Student: A tyrosine stands out on the helical surface of our target, the DUF2383 domain-containing protein from Ilyomonas limi.

The target sequence is: MPASMNPNQPLPQKKANQHNMQVADKLHGLVNTLQHANNGFKHIAERCQNRKTQTVVFGLATETFQVYKELASQMQVLKCKDSINHVLYNDCKTDIVNEQQAPKIDDTDKVLDECTQIEKNLITEFRKLLNDSLISGDLRKLLQAQLNSFLYSFVKLKMLRNYQSKTIDYGIIF

The starting minibinder, 72 residues long, is: MKELIKKIVEEYLKSGNGDPKEVFEKLKEVAKERDSWAVEDIYYFLKDFEEKGNKDFELGVEMVYEILKLYE

Folding the sequences together gives this model.
């Protein structure tokens, strides 16, 4: 940093970079949560015996992955002005995903209970950002829209339990 | 307003005789207050439900109940 800078003159690019890094750091927690949630939903879906429920939970995993990619890309852009390393972090998926044979879940209530733990954690992490004063403007609107979409999808899954005994076609109504 | 929304939904579900459209519209009005995270998310849910043209108001009210459970 040049020692000759006037202390009353802001360094617009340095100040913008500090802000971007702070926002990227806030996003980091949510991006990690989305990655874990995606893996969690996939793991639950692979164990589902009920095909309709399995399809909906795989849909949750897909939606979670799409949101993860979008926010990881936003984080890359925020950090690319300062560092190349965050690009590698966002593109590096953990190889810890275990293909071990896990017990199948034939009870829809168990599937919903396991999903609920992931869902509540996602809601909490989204809300931490939505209430953060550094998160504003178009990013805040994006996060709110993503949370709204997740809430609809989470509740749609819950409604399968409530309607599956009444008609075969309730999954289509959503 | 979360408590009021919960009361409205529970009364409707318990009675089974309410008009779901009237309940849905009442929930929309109450949720406009947006005085908590749960109420704000219910507000956006109801707005989006209506904008998608969904006329199954009973379903919409039941989905609000499920949202409330996610915030417990």
């Amino acid at each position: 940093m040049p020692a000759s800078m006037n202390p009353n003159q802001p360094l617009p690019q340095k100040k913008a970079n500090q802000h971007n890094m702070q926002v990227a750091d806030k996003l980091h927690g949510l991006v990690n949560t989305l990655q874990h949630a995606n893996n969690g939903f996939k793991h639950i879906a692979e164990r589902c015996q009920n095909r309709k429920t399995q399809t909906v939970v795989f849909g949750l995993a897909t939606e979670t992955f799409q949101v993860y990619k979008e926010l990881a890309s936003q984080m890359q852009v925020l950090k690319c002005k300062d560092s190349i390393n965050h690009v590698l972090y966002n593109d590096c998926k953990t190889d810890i995903v275990n293909e071990q044979q896990a017990p199948k879940i034939d009870d829809t209530d168990k599937v919903l209970d396991e999903c609920t733990q992931i869902e509540k954690n996602l809601i909490t992490e989204f809300r931490k950002l939505l209430n953060d004063s550094l998160i504003s403007g178009d990013l805040r609107k994006l996060l709110q829209a993503q949370l709204n979409s997740f809430l609809y999808s989470f509740v749609k899954l819950k409604m399968l339990r409530n309607y599956q005994s009444k008609t075969i076609d309730y999954g289509i109504i959503f | 307003m979360k408590e009021l929304i919960k009361k409205i939904v529970e009364e409707y579900l318990k009675s089974g005789n309410g008009d779901p459209k009237e309940v849905f519209e009442k929930l929309k009005e109450v949720a406009k207050e947006r005085d908590s995270w749960a109420v704000e998310d219910i507000y956006y849910f109801l707005k989006d439900f209506e904008e998608k043209g969904n006329k199954d108001f009973e379903l919409g009210v039941e989905m609000v109940y499920e949202i409330l459970k996610l915030y417990e």

How does the binder meet that tyrosine?

Tutor: That is target Y152, and binder F45 and M63 lie against it, from helices 3 and 4 respectively. Elsewhere, binder E40 and D41 form salt bridges with target R127. All the structures and shifts in binding we discuss come from computation, not experiment.

Student: The first variant combines A38I and Y44N in helix 3. Binder A38 has no steady target contact, while Y44 rests on target Q144 and N148. What happens?

Tutor: Predicted binding is stronger, so both substitutions enter the running best. I38 makes no steady contact either, and N44 keeps only target N148. A smaller polar side chain may suit that polar patch, but neither substitution can be credited separately.

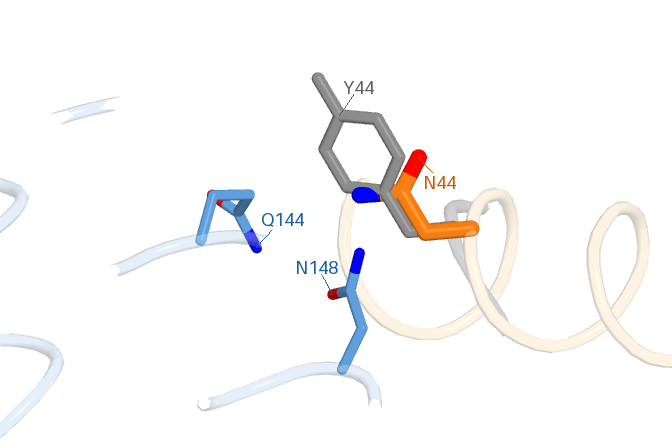
Binder Y44N is shown by target Q144 and N148, with the old side chain gray, the new one orange and target residues blue. Each close-up shows one of several predicted models, with close polar atoms joined by dashes; a bond that most other predictions lack is treated as absent in the text.

Student: What about F49Y with Y71Q? Binder F49 grazes target Y152, and Y71 packs against target I123 and L151.

Tutor: The pair is strongly disfavored by the calculation and is dropped. Y49 has no lasting contact, and Q71 trades the packing for a hydrogen bond to target R127. Losing nonpolar contact may be the cost, though either substitution could be responsible.

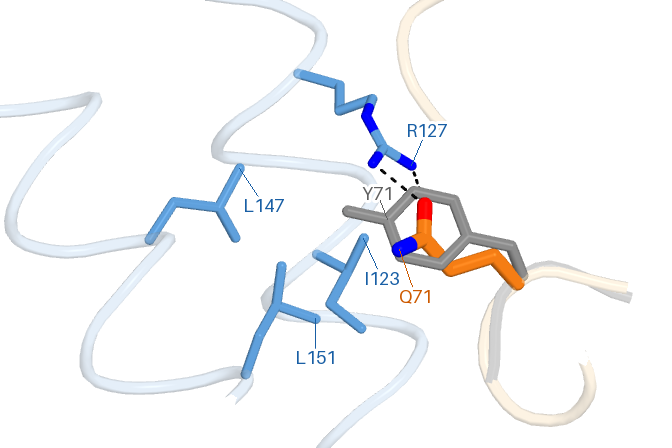
Binder Y71Q is shown with target I123, R127, L147 and L151.

Student: In helix 4, binder E66 lies on target V155 and K158, and L70 on target I123 and F154. How do E66L and L70Y fare together?

Tutor: The modelled interface deteriorates sharply, and neither is kept. L66 touches target V155 and M159. Y70 retains the leucine's partners, reaches target E119 and K120, and hydrogen-bonds to E119 and K158. Perhaps the ring fits awkwardly or the acid near K158 is missed, but the contacts don't settle it.

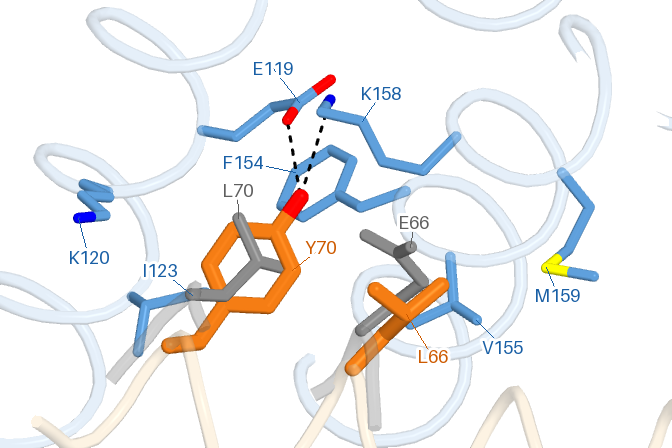
Binder L70Y and E66L appear among target E119, K120, I123, F154, V155, K158 and M159.

Student: Binder N54 sits in a loop and just brushes target Y152. What does N54G do?

Tutor: Predicted affinity is much lower, so N54 stays. The variant cannot be placed reliably on the target. So faint a contact hardly explains that, though glycine may loosen the loop that positions the helices.

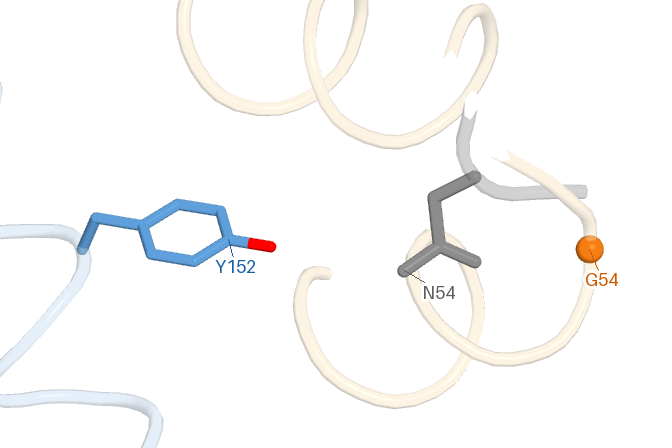
Binder N54G is overlaid on the earlier design's pose, beside target Y152.

Student: And L59Y? That binder leucine, in helix 4, touches target M159.

Tutor: It is computed to be highly unfavorable, leaving the running best unchanged. The pose is too uncertain to give new contacts. Possibly the long, rigid tyrosine cannot fit where leucine does.

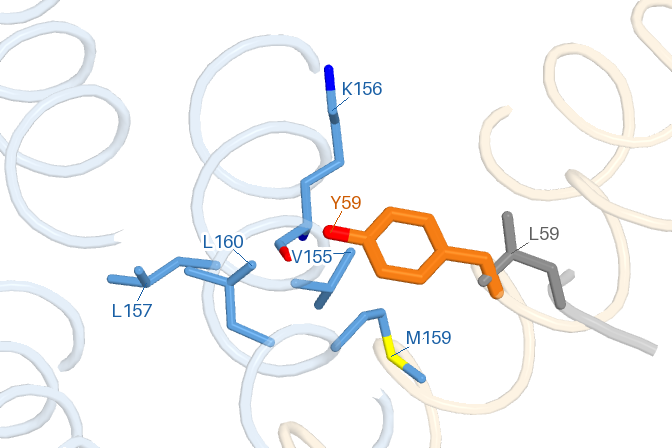
Binder L59Y is laid onto the earlier pose, near target V155, K156, M159 and L160.

Student: Binder D41, in helix 3, pairs with target R127 and touches L151. How does D41T do?

Tutor: Predicted binding is far weaker, and the aspartate remains. No dependable pose emerges. Threonine is neutral, so the lost salt bridge is a likely cause, although its branched shape could also matter.

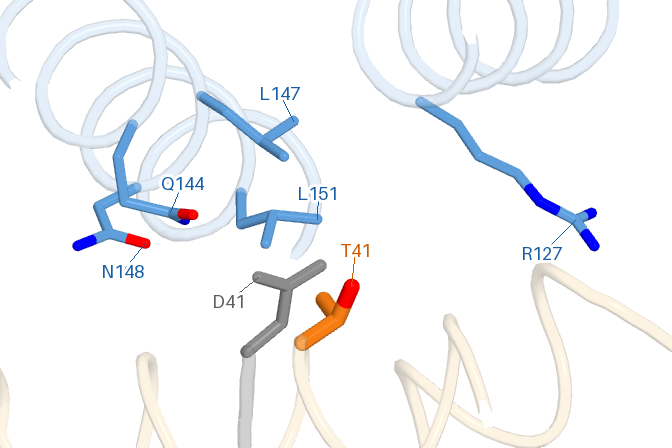
Binder D41T is shown with target R127, Q144, L147, N148 and L151.

Student: Then what of D41N, replacing the same aspartate next to target R127 and L151?

Tutor: The calculation strongly disfavors it too, and it is discarded, again without a trustworthy pose. Asparagine nearly matches aspartate in shape, so the two variants together suggest that the negative charge matters.

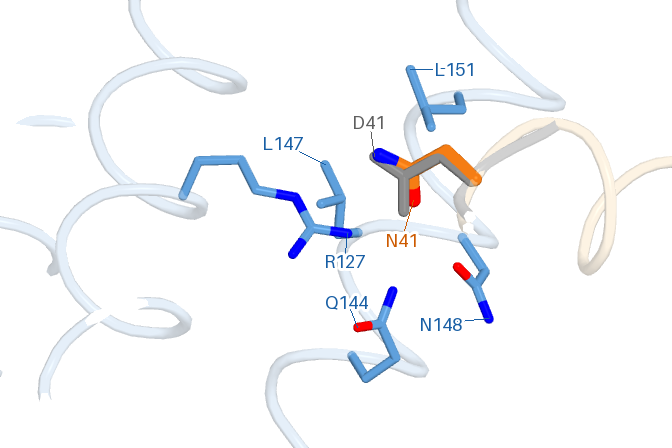
Binder D41N is superimposed on the earlier pose, with target R127, Q144, L147, N148 and L151.

Student: Binder I67, in helix 4, makes only glancing contact with target V155. What comes of I67K?

Tutor: Predicted affinity is far lower, so isoleucine is retained. The binder's placement becomes uncertain. Lysine may bring a charge into a nonpolar space, disturbing either the interface or the binder's own core.

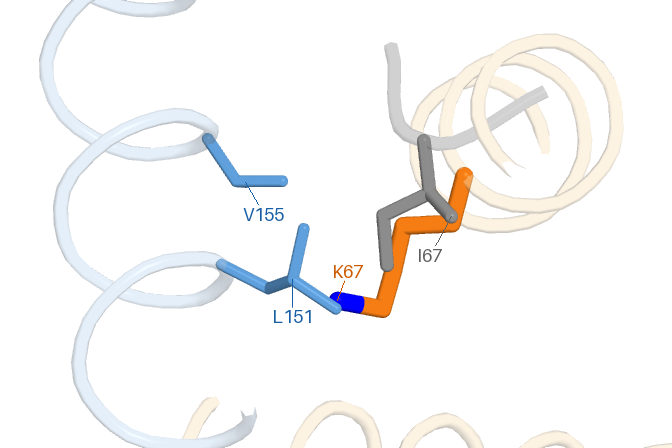
Binder I67K appears beside target L151 and V155.

Student: How about Y71M, at the binder tyrosine that covers target I123 and L151?

Tutor: That substitution is computed to be very unfavorable and is left behind. There is no reliable pose to inspect. Methionine is hydrophobic but flexible, so this end of helix 4 may need the broad, flat ring.

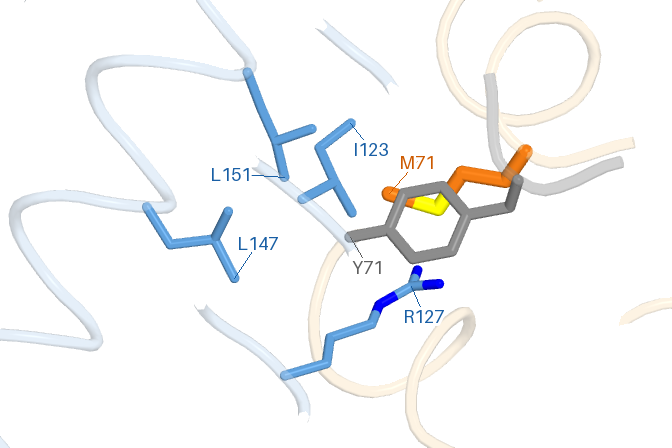
Binder Y71M is shown with target I123, R127, L147 and L151.

Student: E66Y replaces the binder glutamate lying against target V155 and K158. What is the result?

Tutor: The modelled interface deteriorates greatly, and E66 stays. Y66 keeps both partners, adds target M159 and N162, and hydrogen-bonds to N162, so lost packing is no explanation. Both this variant and the one containing E66L remove a negative charge near K158, which may matter even without a salt bridge.

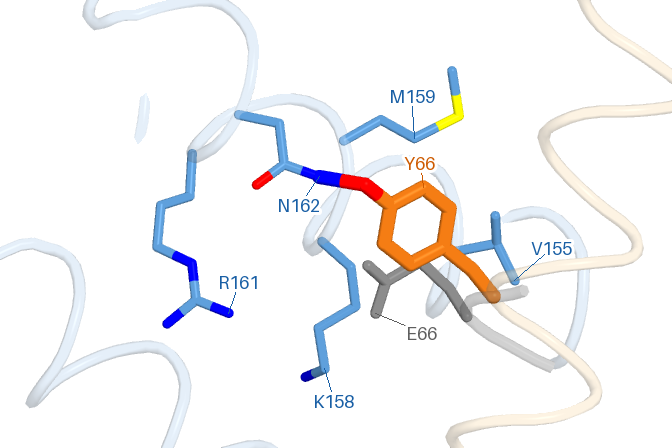
Binder E66Y appears among target V155, K158, M159, R161 and N162.

Student: In helix 3, binder W37 leans on target R127 and N131 and hydrogen-bonds to the latter. What does W37E give?

Tutor: Weaker predicted binding, so the running best keeps its tryptophan. E37 still touches R127 and hydrogen-bonds to N131, but no longer packs against that asparagine. The indole's wide surface probably supplies something a hydrogen bond alone cannot.

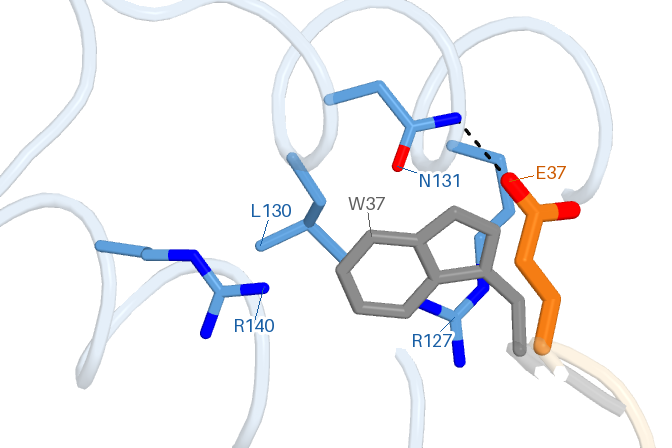
Binder W37E is shown with target R127, L130, N131 and R140.

Student: Further along that helix, binder D48 scarcely reaches target Y152. What about D48M?

Tutor: Predicted affinity is much higher, and D48M joins the running best. M48 settles against target N148 and Y152, while binder E66 gains contact with target M159. A flexible nonpolar chain can probably cover the tyrosine ring without aspartate's cost of shedding water.

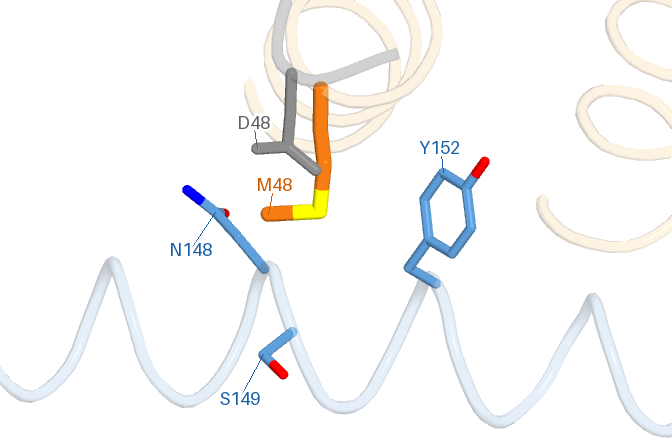
Binder D48M appears beside target N148, S149 and Y152.

Student: Binder F49 now rests on target Y152, and Y71 still meets target I123 and L151. How does F49Y with Y71L turn out?

Tutor: It is heavily disfavored by the calculation, and neither substitution is carried forward. The pose is unresolved. The result fits a need for the ring at binder position 71, but F49Y never appears alone, so its share is unknown.

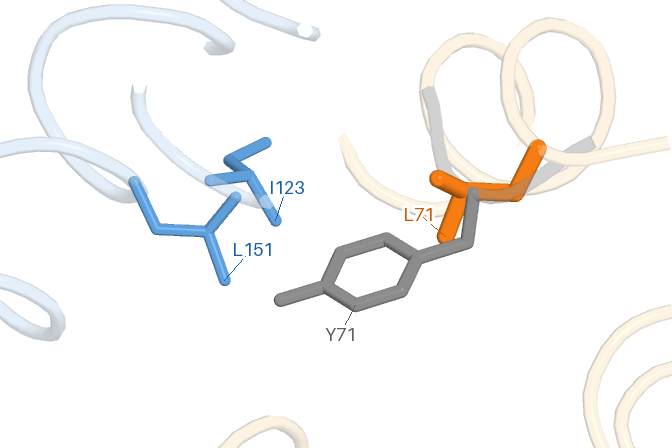
Binder Y71L is overlaid on the earlier pose, next to target I123 and L151.

Student: In the running best, binder W37 lies against target R127. What happens with W37D?

Tutor: The modelled interface deteriorates, so W37 remains. D37 touches R127, forms a salt bridge with it and hydrogen-bonds to target N131. Binder E40 gains a salt bridge to target R140 and contact with Q144, and binder D41 packs against R127. However, binder N44 loses its packing with target N148, and binder M48 and K52 lose theirs with target Y152. The new charge pairs may draw helix 3 away from the tyrosine.

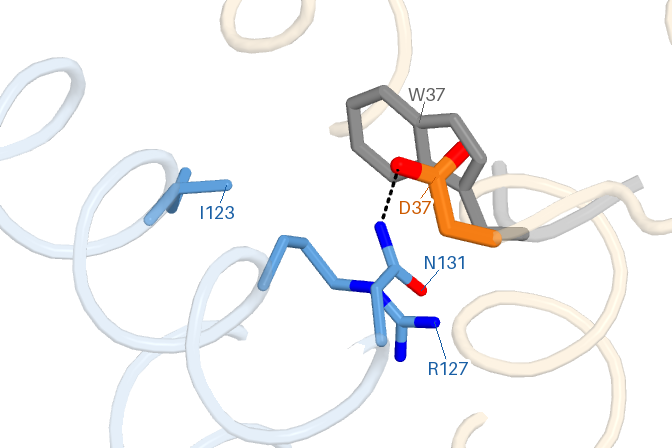
Binder W37D is shown with target I123, R127 and N131.

Student: And L59I, at the binder leucine touching target M159?

Tutor: It is computed to be favorable and enters the running best. I59 keeps M159 and adds target Y163, and binder E62 gains contact with both. Unlike tyrosine, isoleucine changes the shape without adding bulk, which may seat helix 4 more snugly.

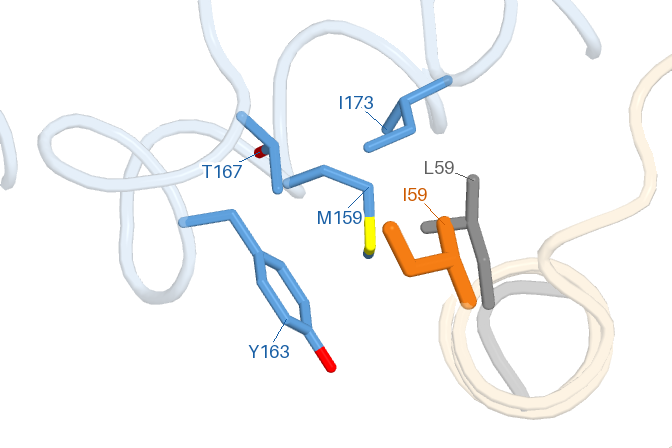
Binder L59I appears with target M159, Y163, T167 and I173.

Student: Which design is best overall?

Tutor: The one carrying A38I, Y44N, D48M and L59I. Its predicted binding is far stronger than the starting design's, and its interface is modelled with confidence.

Its sequence is: MKELIKKIVEEYLKSGNGDPKEVFEKLKEVAKERDSWIVEDIYNFLKMFEEKGNKDFEIGVEMVYEILKLYE

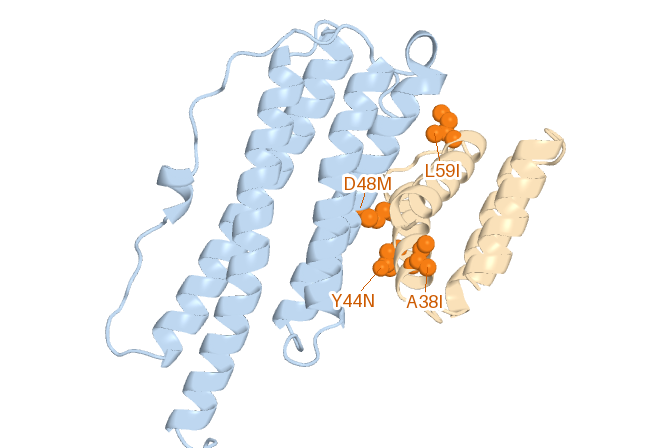
The whole final complex is shown with the target pale blue, the binder pale orange and the substituted side chains as orange spheres.

Student: So what does this target want from a binder?

Tutor: On binder helix 3, the predictions favor a broad aromatic at 37 and an aspartate at 41, both against target R127. They also favor methionine at 48, joining binder F45, F49 and M63 around target Y152. Binder I38 and N44 are supported only as a pair.

On helix 4, they favor isoleucine at 59 against target M159 and Y163, glutamate at 66 near target K158, a nonpolar residue at 67 by target V155, and tyrosine at 71 over target I123 and L151. Binder L70 covers target I123 and F154, though it is never varied alone.

They disfavor neutralizing binder D41 or E66, replacing W37 with an acid, giving up the ring at 71, and placing glycine at 54, tyrosine at 59 or lysine at 67. Added hydrogen bonds and salt bridges need not raise predicted affinity, particularly when packing around target Y152 is lost in exchange.